# Fitting a nanobody to a helix-turn-helix protein

A leucine in one of the target's helices offered a hydrophobic knob that all three binding loops (CDRs) of the starting nanobody touched. The target was a helix-turn-helix domain-containing protein from Eubacteriales incertae sedis, possibly represented here by a single domain. All structures and binding outcomes below were computational estimates, and none was measured.

Target sequence: MRINNRIADLRIDHDLTQQQIADLLHCQREVYRRYEKGDRELPLWAAVRLAEYYNVSIDYLLGLSSQKRHFRDCRKLDL

Starting nanobody: QVQLVESGGGLVQAGDSLRLSCAASGRDLSRYDPAWFRQAPGKEREFVAAILYNGGSIYYADSVRGRFTISKDNAKNTVNLRMNSLKSEDTAIYYCAASPPRYGQSSPESGGLFYWGQGTQVTVSS

Folding the sequences together gives this model.
């Protein structure tokens, strides 16, 4: 089952290019384009990075929730 | 390809502790990013906790931070969620999930971001 994530919508809403997000993720633009199209599954680490960047909860970014919550609801704990 | 089975759910009282376990089969979890999600009755599925394989970074939802602990036992091929100071708001079906490996970002994967378990019910009575 494909997860219908919000990464394309969030990028467009913030007036960002695919290249800019690819740079943020340290990946090639073509790899990021495939994440957006669903041709490549967005890995969890990238989902977490984008959720932090857009300041949205991980579940919202992944399309599991329609409730837009801030990222601070999902905090990193250093080990 | 990877099958996840949760266990350890049940009925407890507020303030109690509970430990959930997620056993993986079919594939070695050591290279996957495991996570826990939960879904309360009438609500959407929400993120609870994750361990990122590389770097060992751990994330928690703010609602569980300081009370829940996610851990990974590679020898048993399991992921655990220790839940302390349980509240009635923690009542939900808890789902184990595993995200594909970080390495080999060119690896083809169709069908979804996560492999999901069947869920285990946690009920916290006041």
């Amino acid at each position: 089952m494909r997860i219908n994530n919000r990464i394309a919508d969030l990028r467009i809403d913030h007036d960002l290019t695919q290249q800019q997000i690819a740079d943020l993720l340290h990946c090639q633009r073509e790899v990021y384009r495939r994440y957006e199209k669903g041709d490549r599954e967005l890995p969890l680490w990238a989902a977490v990075r984008l959720a932090e960047y857009y300041n949205v909860s991980i579940d919202y970014l992944l399309g599991l929730s329609s409730q837009k919550r801030h990222f601070r609801d999902c905090r990193k704990l250093d080990l | 390809q990877v099958q996840l089975v949760e266990s350890g759910g049940g009925l407890v009282q507020a303030g109690d502790s509970l430990r959930l376990s997620c056993a993986a089969s079919g594939r070695d979890l050591s290279r996957y990013d495991p996570a826990w999600f939960r879904q309360a009755p009438g609500k959407e599925r929400e993120f609870v906790a994750a361990i990122l394989y590389n770097g060992g970074s751990i994330y928690y939802a703010d609602s569980v931070r300081g009370r829940f602990t996610i851990s990974k036992d590679n020898a048993k091929n399991t992921v655990n969620l220790r839940m302390n100071s349980l509240k009635s708001e923690d009542t939900a079906i808890y789902y184990c999930a595993a995200s594909p490996p970080r390495y080999g970002q060119s690896s083809p994967e169709s069908g979804g971001l996560f492999y999901w378990g069947q869920g285990t019910q946690v009920t916290v009575s006041s």

Numbering runs sequentially along each chain, without an antibody scheme. That leucine was target Leu44, and nearby the nanobody's framework residues Phe37 and Phe47 covered target Ile58, Leu62 and Leu64. Each step made one substitution in the nanobody and compared it with the parent sequence, the best design up to that point.

## Step 1: Tyr59Glu

Tyr59Glu, in CDR2, was predicted to weaken binding. The tyrosine had rested against target Val48, Phe71 and Lys76, whereas the variant could not be placed reliably. A carboxylate probably suited this largely hydrophobic patch poorly.

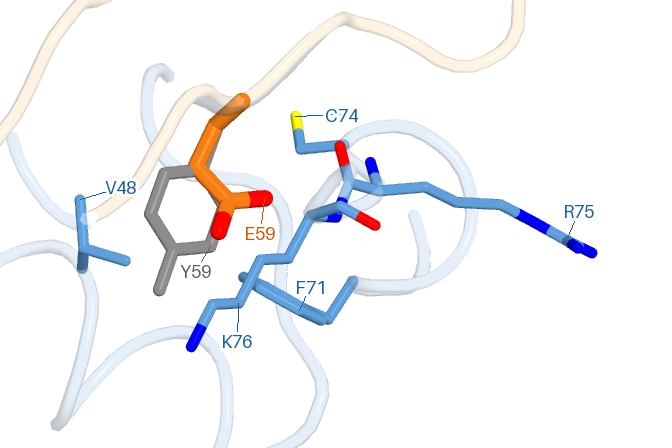
Tyr59Glu overlaid on the parent's pose near target Val48, Phe71 and Lys76, with the old side chain gray, the new one orange and target residues blue. Only one of the repeated predictions is pictured each time, with dashes for its possible hydrogen bonds; the discussion ignores those that don't recur across predictions.

## Step 2: Arg102Val

Arg102Val, in CDR3, scored level with the parent sequence and was not kept. Both side chains lay against target Trp45, suggesting that a small nonpolar group could stand in for arginine's hydrocarbon stem.

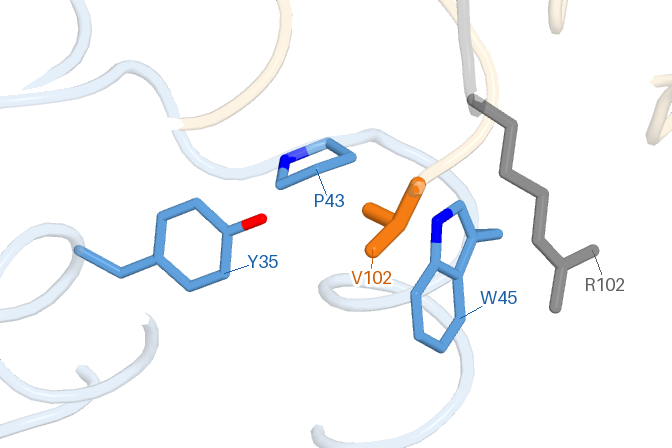
Arg102Val near target Tyr35, Pro43 and Trp45.

## Step 3: Glu109Trp

Glu109Trp, also in CDR3, was predicted to diminish binding. The glutamate had no consistent partner on the target, yet its replacement left the binding pose uncertain. The contacts did not explain the loss.

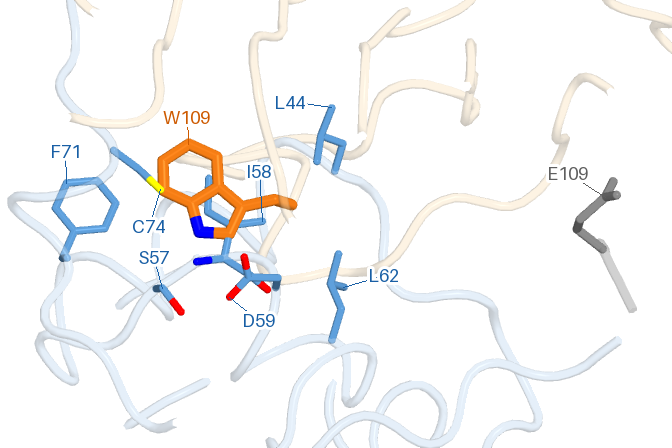
Glu109Trp overlaid on the parent's pose, with target Leu44, Ile58, Asp59 and Leu62.

## Step 4: Leu113Tyr

The CDR3 substitution Leu113Tyr scored below the parent sequence. Leucine had only grazed target Glu41, and the tyrosine variant yielded no dependable pose. A rigid ring may have been hard to accommodate there.

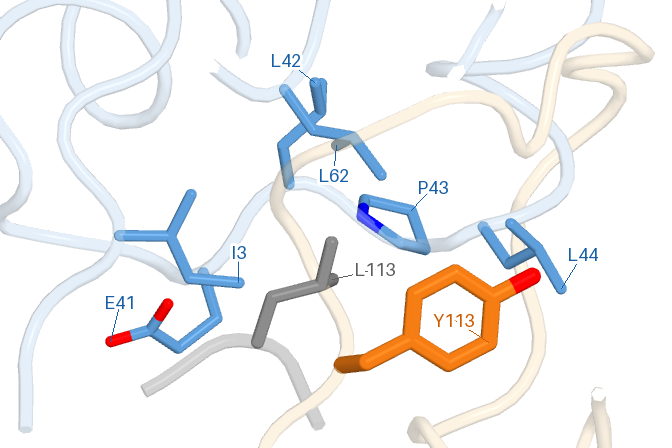
Leu113Tyr overlaid on the parent's pose, with target Glu41, Leu42, Pro43 and Leu44.

## Step 5: Phe114Trp

Phe114Trp, the next position in CDR3, was predicted to boost binding greatly. Phenylalanine had contacted target Ile3 and Leu44. Tryptophan kept both, reached target Glu41 and Leu62, and hydrogen-bonded to the backbone of target Leu42. Its indole probably helped by combining a broader hydrophobic face with an NH donor that phenylalanine lacks.

Elsewhere, nanobody Asp62 exchanged a like-charge approach to target Asp73 for a salt bridge with target Arg72, while nanobody Tyr59 lost touch with target Lys76. This variant became the parent sequence.

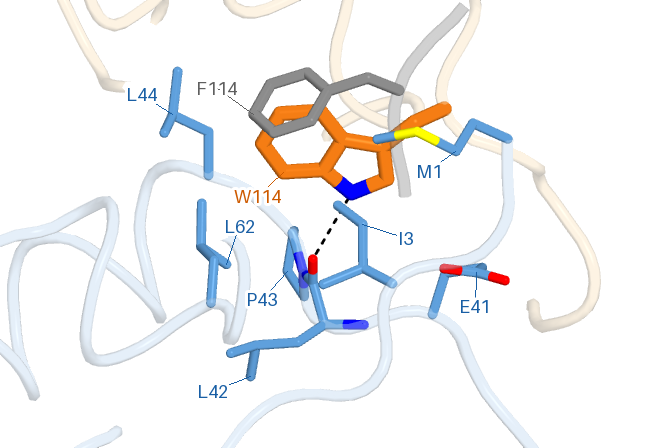
Phe114Trp among target Ile3, Glu41, Leu42, Leu44 and Leu62.

## Step 6: Pro34Ile

Pro34Ile, in CDR1, scored above the parent sequence and was carried forward. Both residues merely brushed target Leu44, so the effect was probably indirect, perhaps through releasing proline's constraint on the backbone. Nanobody Arg102 gained a hydrogen bond to the backbone of target Leu25, and nanobody Trp114 met target Pro43, although nanobody Glu46 lost a salt bridge with target Arg69.

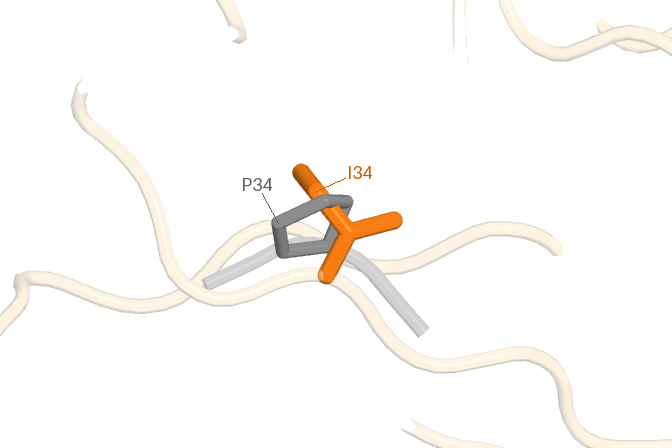
Pro34Ile, with no target residue close enough to be drawn.

## Step 7: Tyr59Leu

Tyr59Leu left predicted binding essentially unchanged, and tyrosine stayed. Leucine preserved the contacts with target Val48 and Phe71. Together with the glutamate result, this suggested that the patch needed hydrophobic surface, though not necessarily a ring.

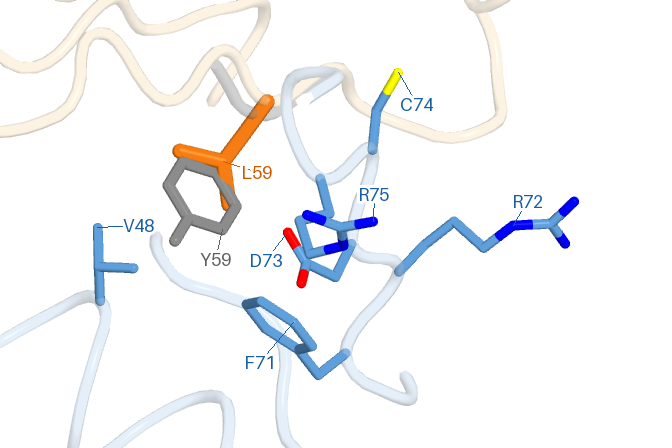
Tyr59Leu beside target Val48 and Phe71.

## Step 8: Ile58Ser

In CDR2, Ile58Ser was predicted to weaken binding. Isoleucine had lightly touched target Cys74 and Arg75, and serine did likewise while also skimming target Lys76. Such faint contacts offered no clear explanation.

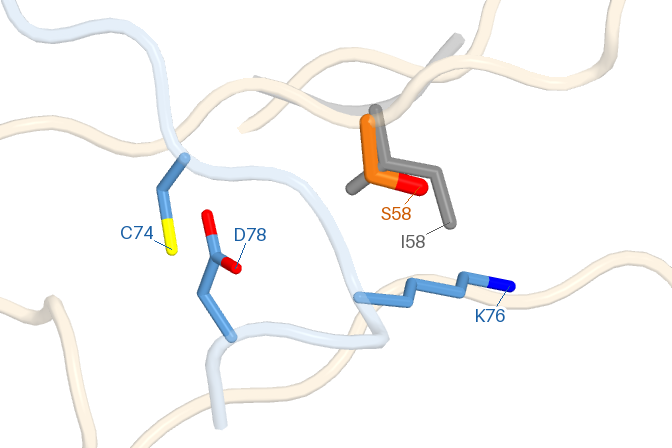
Ile58Ser near target Cys74, Lys76 and Asp78.

## Step 9: Leu113Arg

Leu113Arg was predicted to strengthen binding and entered the parent sequence. Like leucine, arginine made only glancing contact with target Glu41. No salt bridge appeared, but a flexible, positively charged side chain may have suited that acidic neighbor better than leucine or tyrosine did.

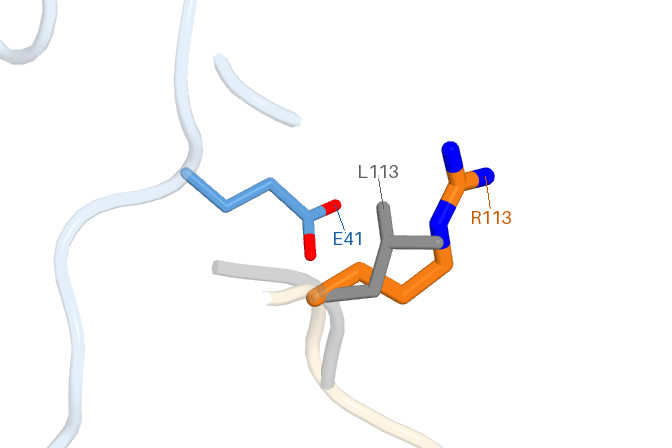
Leu113Arg beside target Glu41.

## Step 10: Ile58Leu

Ile58Leu scored about the same as the parent sequence and was set aside. A main-chain hydrogen bond with target Lys76 gave way to a light touch on target Arg75. Nanobody Asp33 and Gly112 gained hydrogen bonds to the backbones of target Trp45 and Glu41, respectively, while nanobody Trp114 lost target Pro43. These changes may have offset one another.

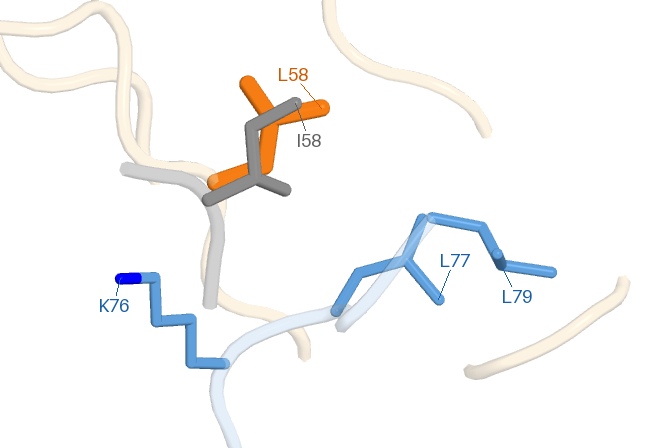
Ile58Leu near target Lys76, Leu77 and Leu79.

## Step 11: Trp114Asp

Trp114Asp was predicted to diminish binding severely. Tryptophan had nestled among target Glu41, Pro43, Leu44 and Leu62, hydrogen-bonding with target Glu41 and Leu42. With aspartate, no trustworthy pose emerged. The likely cost was lost nonpolar surface and a lost donor, compounded by negative charge beside target Glu41.

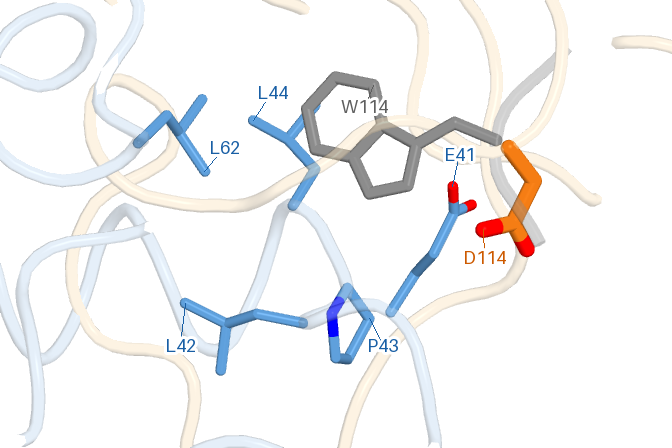
Trp114Asp overlaid on the parent's pose among target Glu41, Leu42, Pro43, Leu44 and Leu62.

## Step 12: Arg102Tyr

Arg102Tyr scored far below the parent sequence. Tyrosine retained target Trp45 and added target Pro43, but arginine's hydrogen bond to the backbone of target Leu25 disappeared and the nanobody shifted position. Valine had been tolerated before that bond appeared, so either the lost bond or the ring's bulk could have been responsible.

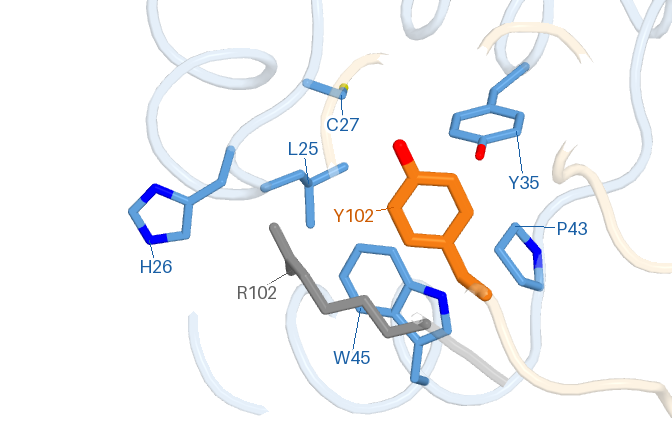
Arg102Tyr near target Leu25, Pro43 and Trp45.

## Step 13: Ser106Thr

Ser106Thr, in CDR3, made no appreciable difference to predicted binding and was dropped. Neither residue consistently reached the target, so the extra methyl group presumably had nothing to engage. Nanobody Trp114 picked up target Ile3 without evident benefit.

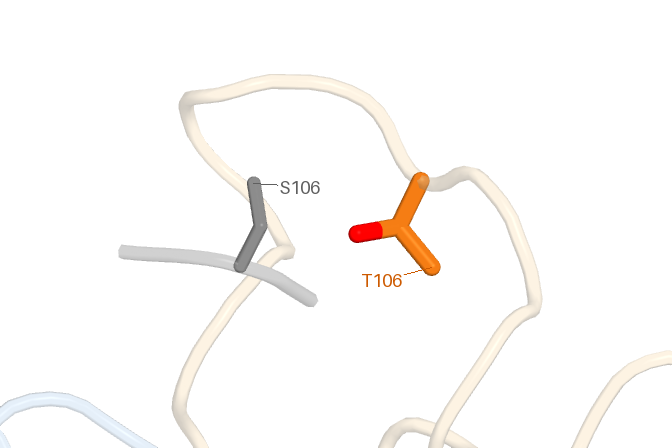
Ser106Thr, with the parent overlaid on the new pose and no target residue close enough to be drawn.

## Step 14: Pro108Leu

With Pro108Leu, in CDR3, the design scored on a par with the parent sequence, which stood. Marginal contacts with target Gln28 and Val31 were traded for an equally marginal one with target Arg40. Added packing elsewhere, including nanobody Leu52 against target Trp45, brought no net gain.

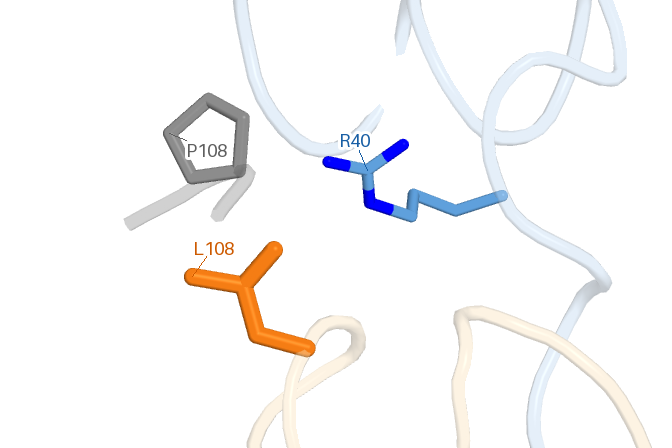
Pro108Leu near target Arg40, with the parent overlaid on the new pose.

## Step 15: Ser110Trp

Ser110Trp, in CDR3, was predicted to leave binding much as it was and was not adopted. Neither side chain held a stable target contact, although contacts around target Pro43 and Trp45 were reshuffled. A large ring apparently offered little without a surface to lie against.

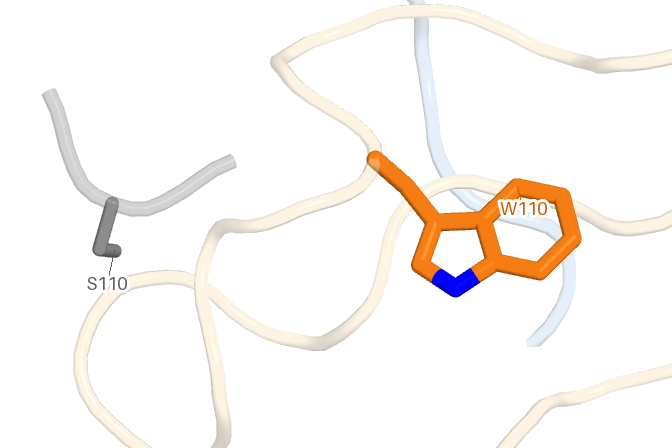
Ser110Trp, with the parent overlaid on the new pose and no target residue close enough to be drawn.

## Step 16: Gly56Ala

Gly56Ala, in CDR2, roughly matched the parent sequence's score, so glycine remained. Glycine had no lasting contact, and alanine just reached target Lys76, probably too lightly to matter.

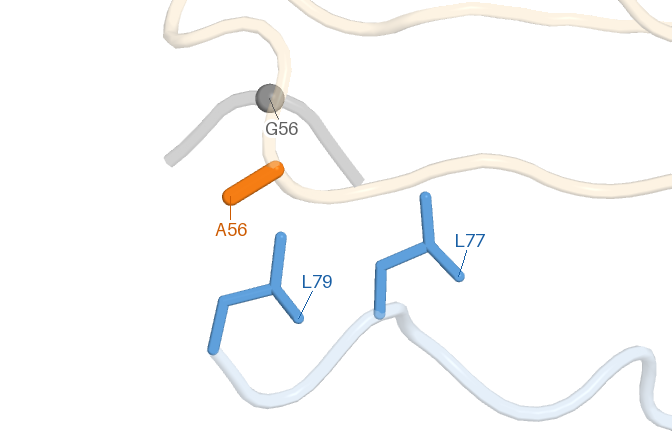
Gly56Ala near target Leu77 and Leu79.

## Step 17: Ile58Glu

Ile58Glu was predicted to be neutral for binding and was not retained. The main-chain hydrogen bond with target Lys76 became a faint contact, and the opposite charges formed no salt bridge. Since leucine and glutamate were tolerated while serine, in an earlier parent, was not, side-chain size may have mattered more than polarity.

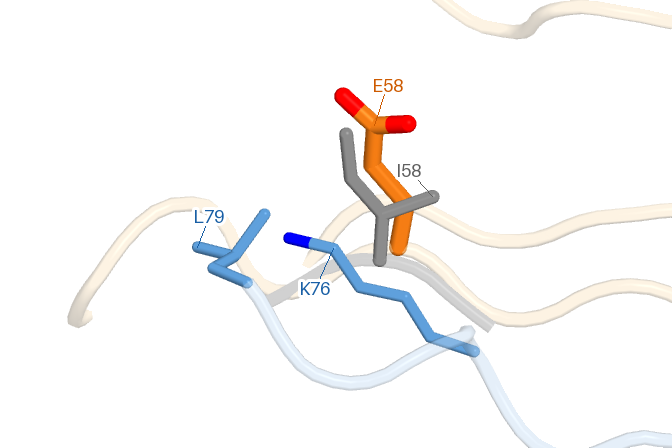
Ile58Glu near target Lys76 and Leu79.

## The resulting design

The best design combined Pro34Ile, Leu113Arg and Phe114Trp. It scored far above the starting nanobody, and its interface was predicted with confidence.

Final nanobody: QVQLVESGGGLVQAGDSLRLSCAASGRDLSRYDIAWFRQAPGKEREFVAAILYNGGSIYYADSVRGRFTISKDNAKNTVNLRMNSLKSEDTAIYYCAASPPRYGQSSPESGGRWYWGQGTQVTVSS

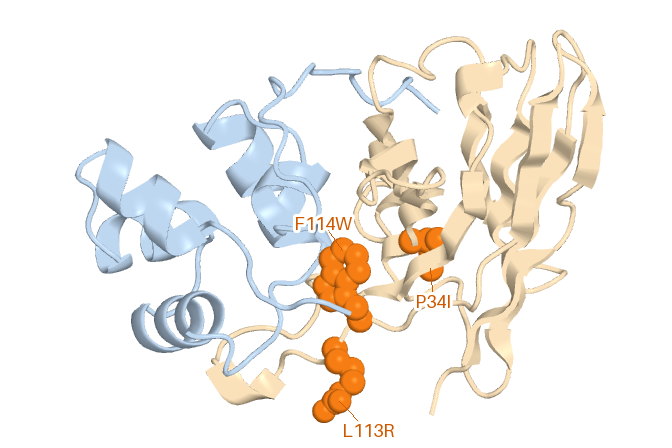
The final complex, with the target pale blue, the nanobody pale orange and the substituted side chains as orange spheres.

## What this target wants from a binder

Above all, the predictions favored tryptophan at nanobody position 114, covering target Pro43, Leu44 and Leu62 and hydrogen-bonding to the backbone of target Leu42. They also favored arginine at nanobody position 113, near target Glu41, and isoleucine over proline at position 34. Nanobody position 59 suited a hydrophobic residue against target Val48 and Phe71, while Arg102 lay against target Trp45 and reached the backbone of target Leu25.

Nanobody Phe37 and Phe47 supplied further hydrophobic cover, and nanobody Glu44 hydrogen-bonded to target Ser65 and Ser66, though none was varied. Nanobody Glu109 ended in a salt bridge with target Arg34, a reason to preserve it.

On the nanobody, the predictions argued against acidic residues at positions 59 and 114, tyrosine at 102 and 113, tryptophan at 109, and serine at 58. The substitutions tried at the peripheral positions 56, 106, 108 and 110 offered no predicted advantage.